# A minibinder interface with Mycoplasmopsis CDSB

Target, CDSB (possibly a single domain): MDSLALKVLEWKSEFWEKNNQKLSKFTVPVAIDKDEIYFVNGLLEWKNEYENTGKHFLIDLAKAIDKNGKDVTIKEGIVGIDTSALYKMNLKEFIDKLSDSNWDDRPYLGLADSIKLADYVTKLVNDESSKLIVLKKKNDTCKINMQENE

Starting minibinder, 94 residues: HKKRKNNAKDEIVELYKAIIYKIIVVILRLKKKARSDDDDDEDEEKRKERKKDAKEIRKLFNKLVDSPDGDPETLQKLLTEIDEFVQYLLKKLQ

Folding the sequences together gives this model.
Amino acid sequence: MDSLALKVLEWKSEFWEKNNQKLSKFTVPVAIDKDEIYFVNGLLEWKNEYENTGKHFLIDLAKAIDKNGKDVTIKEGIVGIDTSALYKMNLKEFIDKLSDSNWDDRPYLGLADSIKLADYVTKLVNDESSKLIVLKKKNDTCKINMQENE
Amino acid sequence: HKKRKNNAKDEIVELYKAIIYKIIVVILRLKKKARSDDDDDEDEEKRKERKKDAKEIRKLFNKLVDSPDGDPETLQKLLTEIDEFVQYLLKKLQ
Repeated sequence: MDSLALKVLEWKSEFWEKNNQKLSKFTVPVAIDKDEIYFVNGLLEWKNEYENTGKHFLIDLAKAIDKNGKDVTIKEGIVGIDTSALYKMNLKEFIDKLSDSNWDDRPYLGLADSIKLADYVTKLVNDESSKLIVLKKKNDTCKINMQENE
Repeated sequence: HKKRKNNAKDEIVELYKAIIYKIIVVILRLKKKARSDDDDDEDEEKRKERKKDAKEIRKLFNKLVDSPDGDPETLQKLLTEIDEFVQYLLKKLQ
């Protein structure tokens, strides 16, 4: 399952639309530990307020990497990464909510962007006031339960 | 038969993918350990050690952030150093 890490993935429309207060259309997994997956939101647009947060960055769409390690261009609508919150979900549920069964063909972030993502996430996790948002299945309604610090 | 034409870049890419994932797992495990400790004396020593470990992995990581386009030998050496430290921490944090 390491193959999911650092990929630029897209949620099913129904799941994302019902959860758009918290979730973006795009998601990037940052860690998988047993049956848990940790991920962040992709940004659909860049806003001036992001420049001073230290939790948002633009990605280089032309430097993404395919499954064979070759450069590819991301042609989706993602422009950046939002690390202001870290999300956790059951791994099987996560995969079930992805837009296609063929996620293996989705690109990875480029090397520089992957390093930057890990740098931002490590800062977030080490911040004692940090926010971990756990997404749990609750009667199969696709709702998000808000929990802080797990 | 061909020289090592196509393996230096591919090795670095494989190391990046494997190592970045493990760094985040290590840091998540360090945070989980911090939450489960509530003994005052052991908390202080364990907190100091975990902060030292987090500082060291961040220091190594900053070298990567500063030089993502470095020459392949330097990058591979740095990634190997990070991988060794990450393996040490994964064993420690079982």

Binder helix 1 ran from the target's Tyr108 and Leu111, across a nonpolar patch around Val30 and Ala118, to its Val125 and acidic Asp33 and Glu36. Binder helix 2 lay against target Ile115 and Asp119. All structures and effects on binding described here were computed rather than measured. Each trial was built on and compared with the incumbent, the best design so far.

## Helix 1 along Leu111, Tyr108 and Asp33

In trial 1, valine 13 to alanine left predicted binding about the same. Alanine lost valine's contact with target Leu111, which suggested that this contact mattered little. The incumbent kept valine.

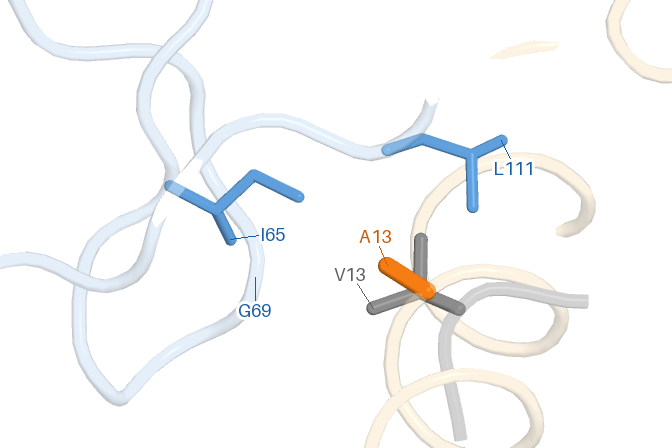
Valine 13 to alanine, with the old side chain gray, the new one orange and target Ile65, Gly69 and Leu111 blue. In every panel, a dashed line is a polar contact in that particular model; the text counts only contacts that most of the models share.

Trial 2 combined lysine 17 to leucine, valine 25 to tyrosine and proline 68 to alanine, and was predicted to bind far worse. The lysine had rested against target Tyr108 and the valine against Asp33, while the loop proline had no stable partner. The variant could not be placed reliably, leaving the cause open.

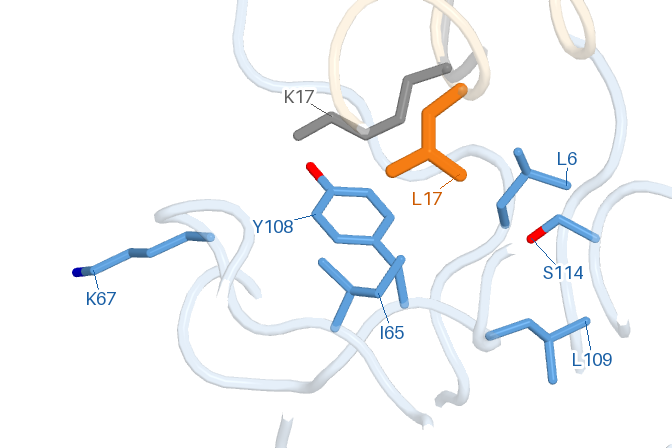
Lysine 17 to leucine, near target Leu6, Lys67 and Tyr108.

Valine 25 to isoleucine, alone in trial 3, was computed to be unfavorable. No dependable binding arrangement emerged, but the space beside target Asp33 may have been too tight for a larger side chain.

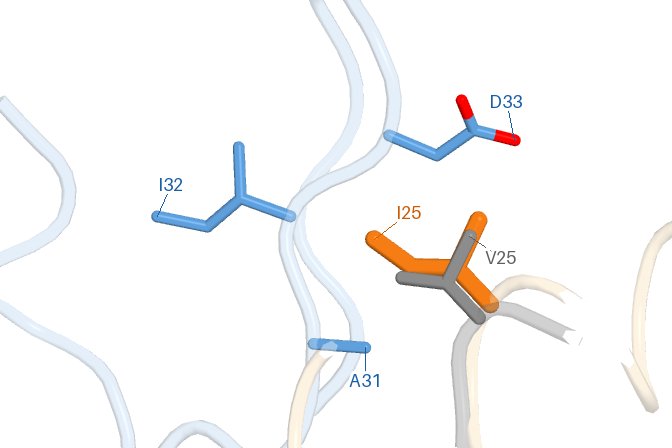
Valine 25 to isoleucine, beside target Ala31, Ile32 and Asp33.

## The target helix from Leu111 to Asn126

With tyrosine 16 to methionine, alanine 54 to tyrosine and leucine 64 to arginine in trial 4, the modelled interface deteriorated sharply. Binder Tyr16 and Leu64 had both covered target Ile115, while Ala54 only grazed target Asn126. A charge beside that nonpolar surface may have hurt, though the variant's placement was uncertain.

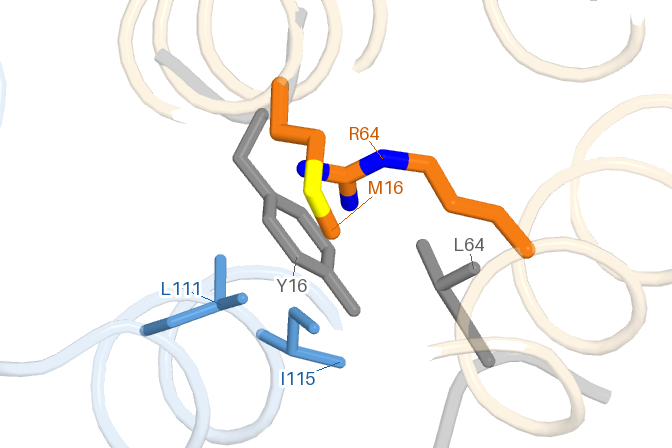
Tyrosine 16 to methionine and leucine 64 to arginine, with target Leu111 and Ile115.

Trial 5 changed isoleucine 27 to asparagine, alanine 54 to glutamine and phenylalanine 61 to methionine, and was predicted to bind better. Asn27 stayed against target Thr122 and traded contact with Val125 for a hydrogen bond to Asn126, which isoleucine's side chain could not form. Flexible Met61 still met target Ala118 and Asp119, and Gln54 had no lasting partner. Binder Lys32 lost its salt bridge to target Glu36. All three substitutions were carried forward, and none could be credited alone.

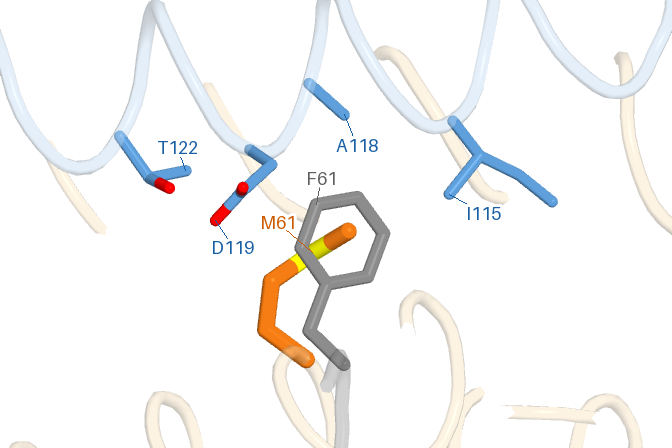
Phenylalanine 61 to methionine, facing target Ile115, Ala118, Asp119 and Thr122.

Leucine 28 to threonine, methionine 61 to tyrosine and leucine 64 to lysine made the trial 6 design far less likely to bind, by the model. Leu28 had contacted target Tyr38 and Val125, and Leu64 target Ile115. Losing this hydrophobic cover was a plausible cause, but there was no trustworthy complex to confirm it.

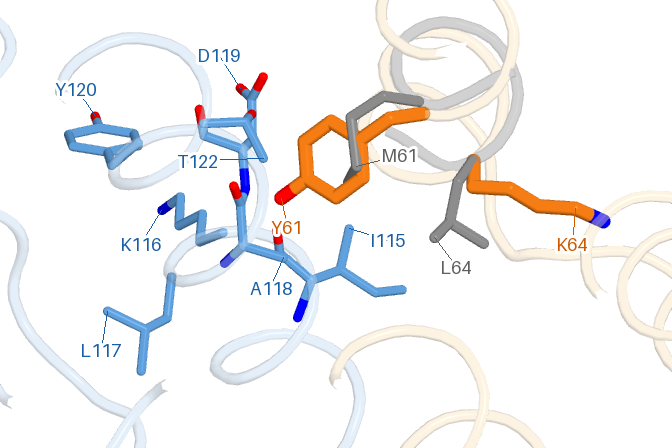
Methionine 61 to tyrosine and leucine 64 to lysine, overlaid on the incumbent's pose near target Ile115, Ala118 and Asp119.

## The binding face of helix 1

In trial 7, isoleucine 24 to leucine was predicted to bind worse. Isoleucine had nestled among target Val30, Ala31, Ala118 and Val121. Leucine no longer reached Ala31, and binder Leu28 lost target Val125. Since the isomers are equal in size, branching probably mattered.

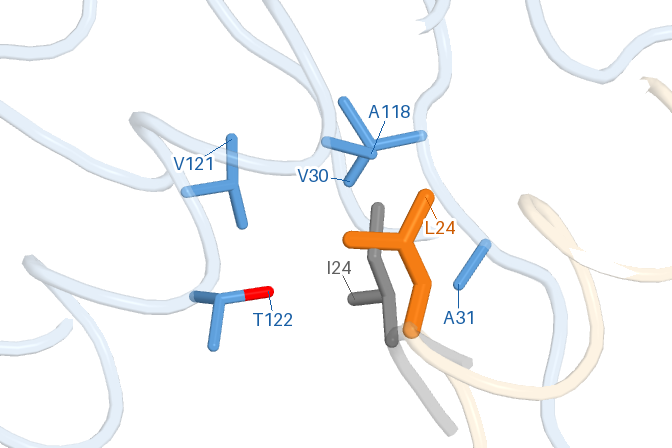
Isoleucine 24 to leucine, among target Val30, Ala31, Ala118 and Val121.

Trial 8 brought lysine 9 to glutamate, valine 13 to alanine and lysine 17 to glutamate, together computed to be unfavorable. The positions lost, respectively, a salt bridge to target Asp71 and contacts with Ile65 and Tyr108. Ala13 had been neutral on the starting design, so the charge reversals seemed the likelier cause.

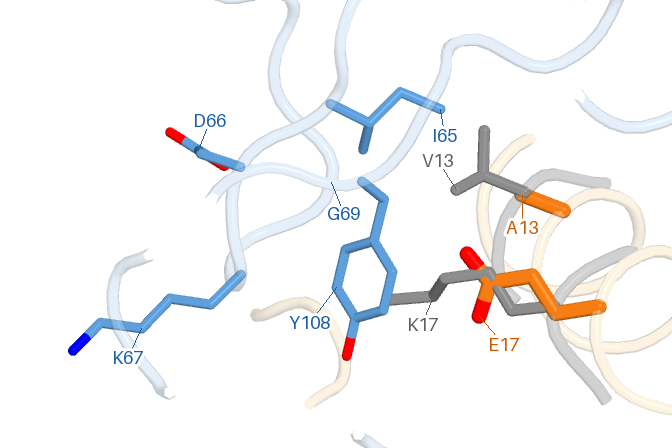
Lysine 17 to glutamate and valine 13 to alanine, near target Ile65, Asp66 and Tyr108.

With isoleucine 24 to phenylalanine in trial 9, the modelled interface deteriorated. The ring reached target Val30 and Val121 but neither Ala31 nor Ala118. As with leucine, hydrophobicity apparently could not make up for a different shape.

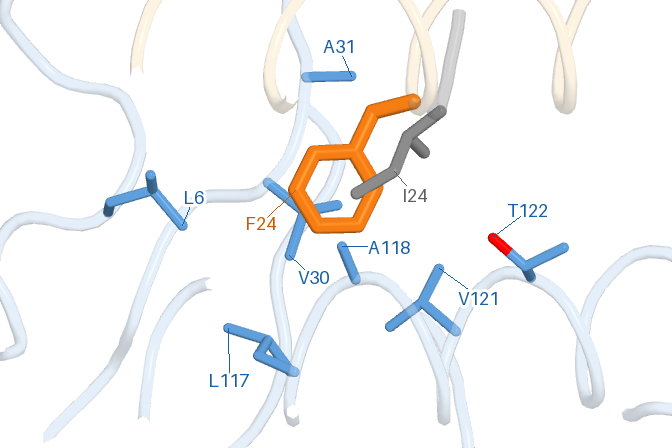
Isoleucine 24 to phenylalanine, among target Val30, Ala31, Ala118 and Val121.

Valine 13 to asparagine, arginine 29 to proline and lysine 31 to leucine gave trial 10 a design predicted to bind far worse. Arg29 had formed a salt bridge with target Asp33, and Lys31 a hydrogen bond to the backbone of target Val125. Neither replacement side chain could do the same, and proline may have distorted the helix. The new binding mode remained unresolved.

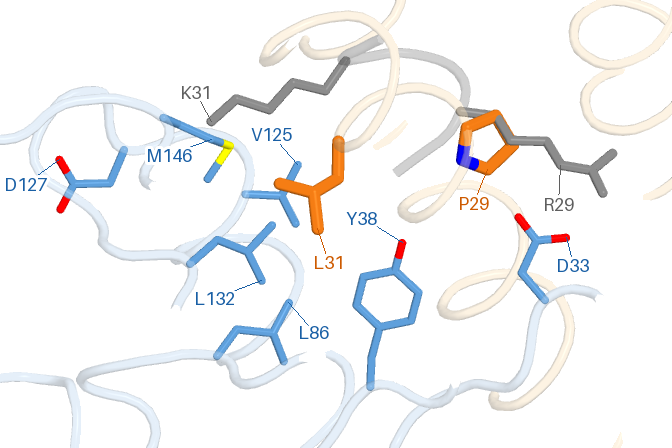
Lysine 31 to leucine and arginine 29 to proline, with target Asp33, Tyr38 and Val125.

In trial 11, lysine 17 to arginine was predicted to bind far better, and entered the incumbent. Arginine preserved the charge and the contact with target Tyr108 while also reaching Leu6, probably because its broad, flat guanidinium group offered more surface. Nearby, binder Tyr16 gained target Gly110, and binder Tyr21 gained target Ala31 and Ile32.

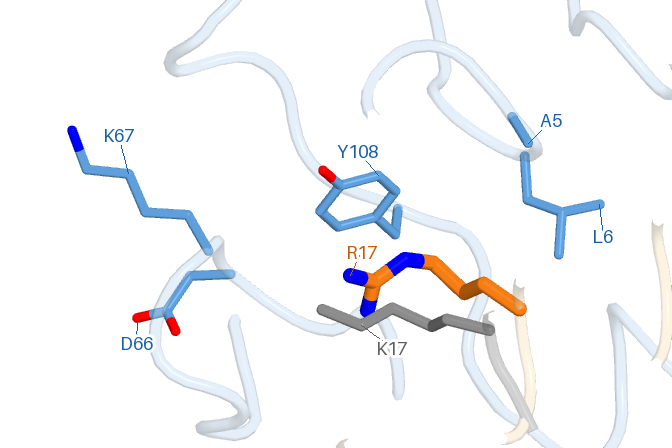
Lysine 17 to arginine, near target Leu6, Asp66 and Tyr108.

Trial 12 joined isoleucine 20 to leucine, lysine 31 to tryptophan and proline 68 to tryptophan, and was computed to be strongly unfavorable. Leu20 kept target Ser114 and Ala118 but lost Leu6 and Ile115. Trp31 shifted from target Val125 to Leu132, and Trp68 reached target Ala112 and Ile115. The added peripheral contacts may have failed to offset a looser center.

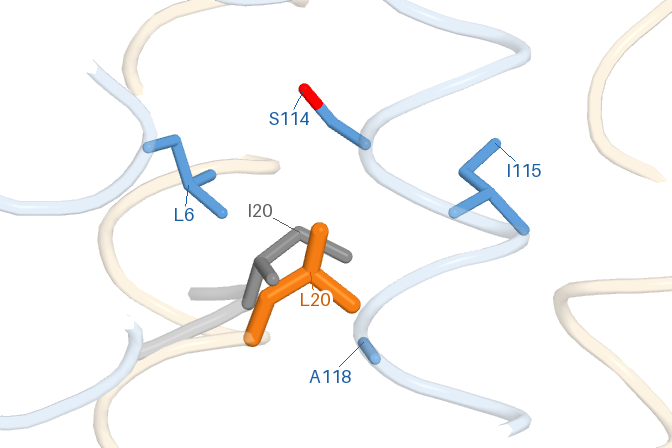
Isoleucine 20 to leucine, among target Leu6, Ser114, Ile115 and Ala118.

Isoleucine 12 to alanine, in trial 13, made the design less likely to bind, by the model. The short side chain no longer reached target Leu111, and binder Tyr16 lost target Gly110. Covering Leu111 from this position therefore appeared useful.

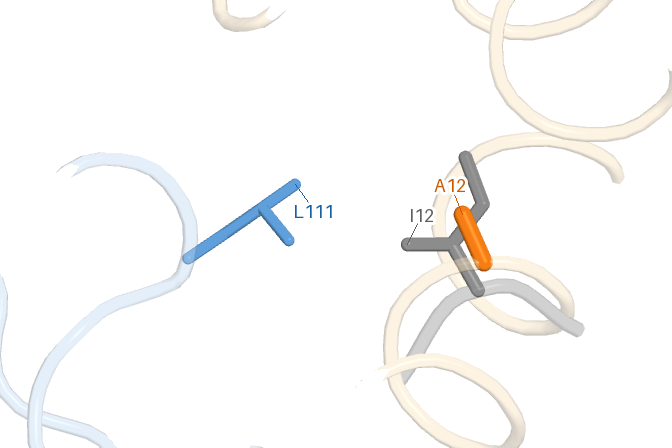
Isoleucine 12 to alanine, beside target Leu111.

## The flanks around Asp33 and Asp119

After isoleucine 23 to glutamine, arginine 29 to lysine and arginine 35 to isoleucine in trial 14, the modelled interface deteriorated greatly. Ile23 had only brushed target Thr122, and Arg35 had no regular partner in the incumbent. Lysine may have paired less well with target Asp33, or glutamine may have upset the binder's own packing. The complex was too uncertain to tell.

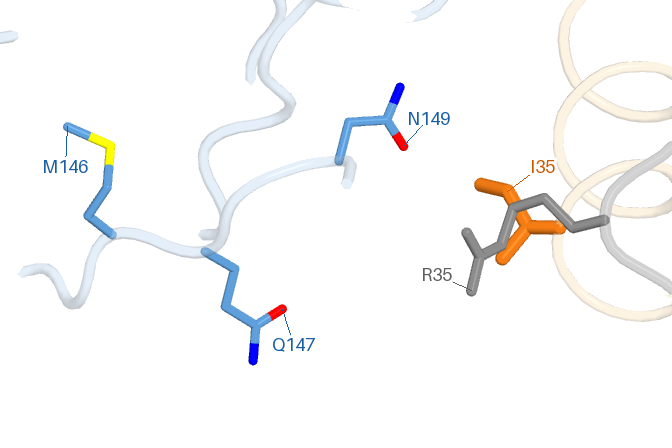
Arginine 35 to isoleucine, near target Met146, Gln147 and Asn149.

Trial 15, with tyrosine 16 to tryptophan, arginine 35 to valine and valine 65 to alanine, was predicted to bind far worse. Trp16 gained target Leu6 and Ile115 but lost tyrosine's hydrogen bond to the Leu109 backbone. Ala65 lost target Asp119, Val35 stayed unengaged, and binder Arg58 lost its hydrogen bond to target Thr122. Either the larger ring or the smaller residue 65 could have shifted the fit.

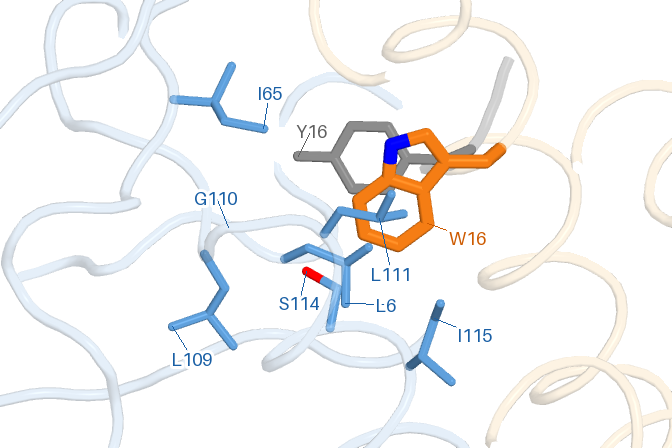
Tyrosine 16 to tryptophan, with target Leu6, Leu109, Leu111 and Ile115.

In trial 16, arginine 29 to alanine, arginine 58 to lysine and leucine 64 to phenylalanine were computed to be highly unfavorable. The arginines had paired with target Asp33 and Asp119, and the leucine had touched Ile115. As with each earlier replacement of Arg29, no convincing complex formed, implicating that residue without isolating it.

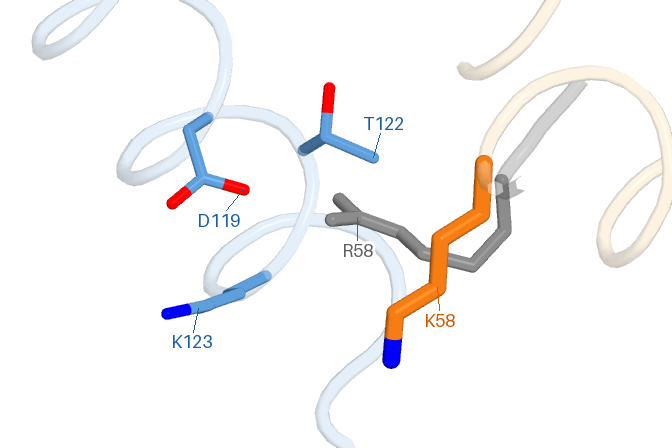
Arginine 58 to lysine, facing target Asp119, Thr122 and Lys123.

Tyrosine 21 to glutamine, arginine 35 to glutamate and leucine 75 to isoleucine made the trial 17 design more likely to bind, by the model, and all were kept. Gln21 touched target Ala5, giving up tyrosine's contacts with Ala31 and Ile32, including a backbone hydrogen bond. Glu35 and Ile75 had no persistent target partners, while binder Tyr16 regained target Ile115 but lost Leu109 and Gly110. These contacts did not clearly explain the gain.

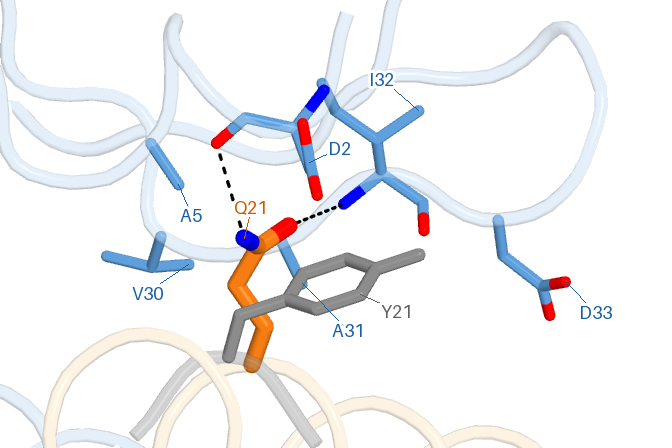
Tyrosine 21 to glutamine, near target Ala5, Ala31 and Ile32.

Trial 18 changed valine 25 to histidine, glutamate 35 to serine and arginine 58 to glutamate, and was predicted to bind far worse. His25 added a hydrogen bond to the backbone of target Ile32, and Ser35 met target Asn145. Glu58 skimmed target Asn126, replacing an arginine that was by then disengaged. Binder Arg29 lost its salt bridge to target Asp33, perhaps displaced by the bulkier histidine.

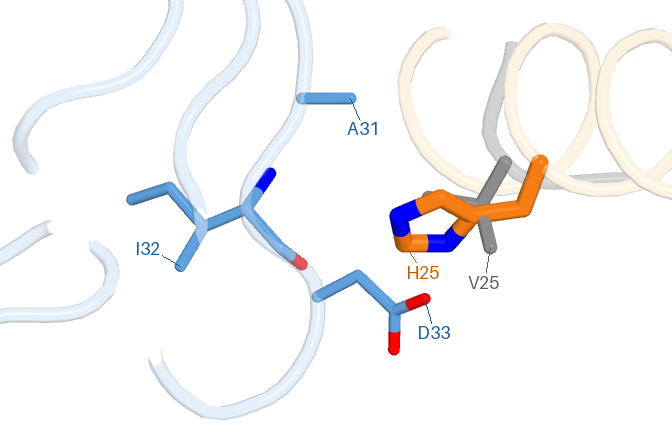
Valine 25 to histidine, beside target Ala31, Ile32 and Asp33.

## The whole interface

The best design came from trial 17, carried the substitutions of trials 5, 11 and 17, and was predicted to bind far better than the start, with a confidently modelled interface.

Final sequence: HKKRKNNAKDEIVELYRAIIQKIIVVNLRLKKKAESDDDDDEDEEKRKERKKDQKEIRKLMNKLVDSPDGDPETIQKLLTEIDEFVQYLLKKLQ

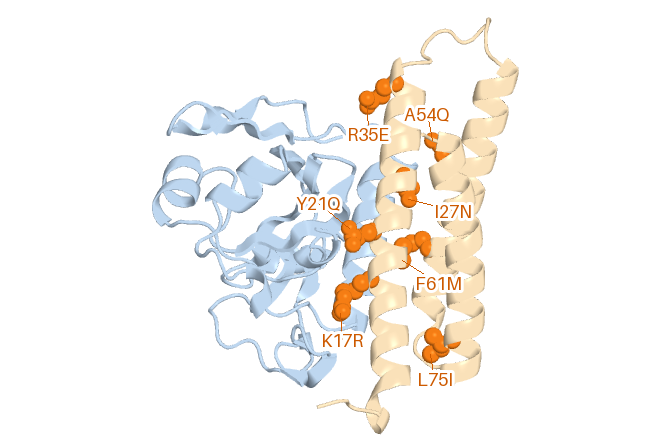
The final complex, with the target pale blue, the binder pale orange and side chains that differ from the start as orange spheres.

The predictions favored a closely fitted nonpolar center: binder Ile24 among target Val30, Ala31, Ala118 and Val121, flanked by binder Ile20 and Leu28, with Ile12 and Tyr16 toward target Leu111. The clearest single gain was binder Arg17 against target Leu6 and Tyr108. At the acidic edge, they favored compact Val25, with Arg29 and Lys32 paired to target Asp33 and Glu36. Polar Gln21 and Asn27, and flexible Met61 over target Ala118 and Asp119, were supported only in combinations.

The predictions argued against enlarging binder residue 25, reshaping 24 or truncating 12. Less certainly, since these substitutions came in groups, they disfavored replacing Arg29, making 9 and 17 acidic, or putting a positive charge at 64 beside target Ile115.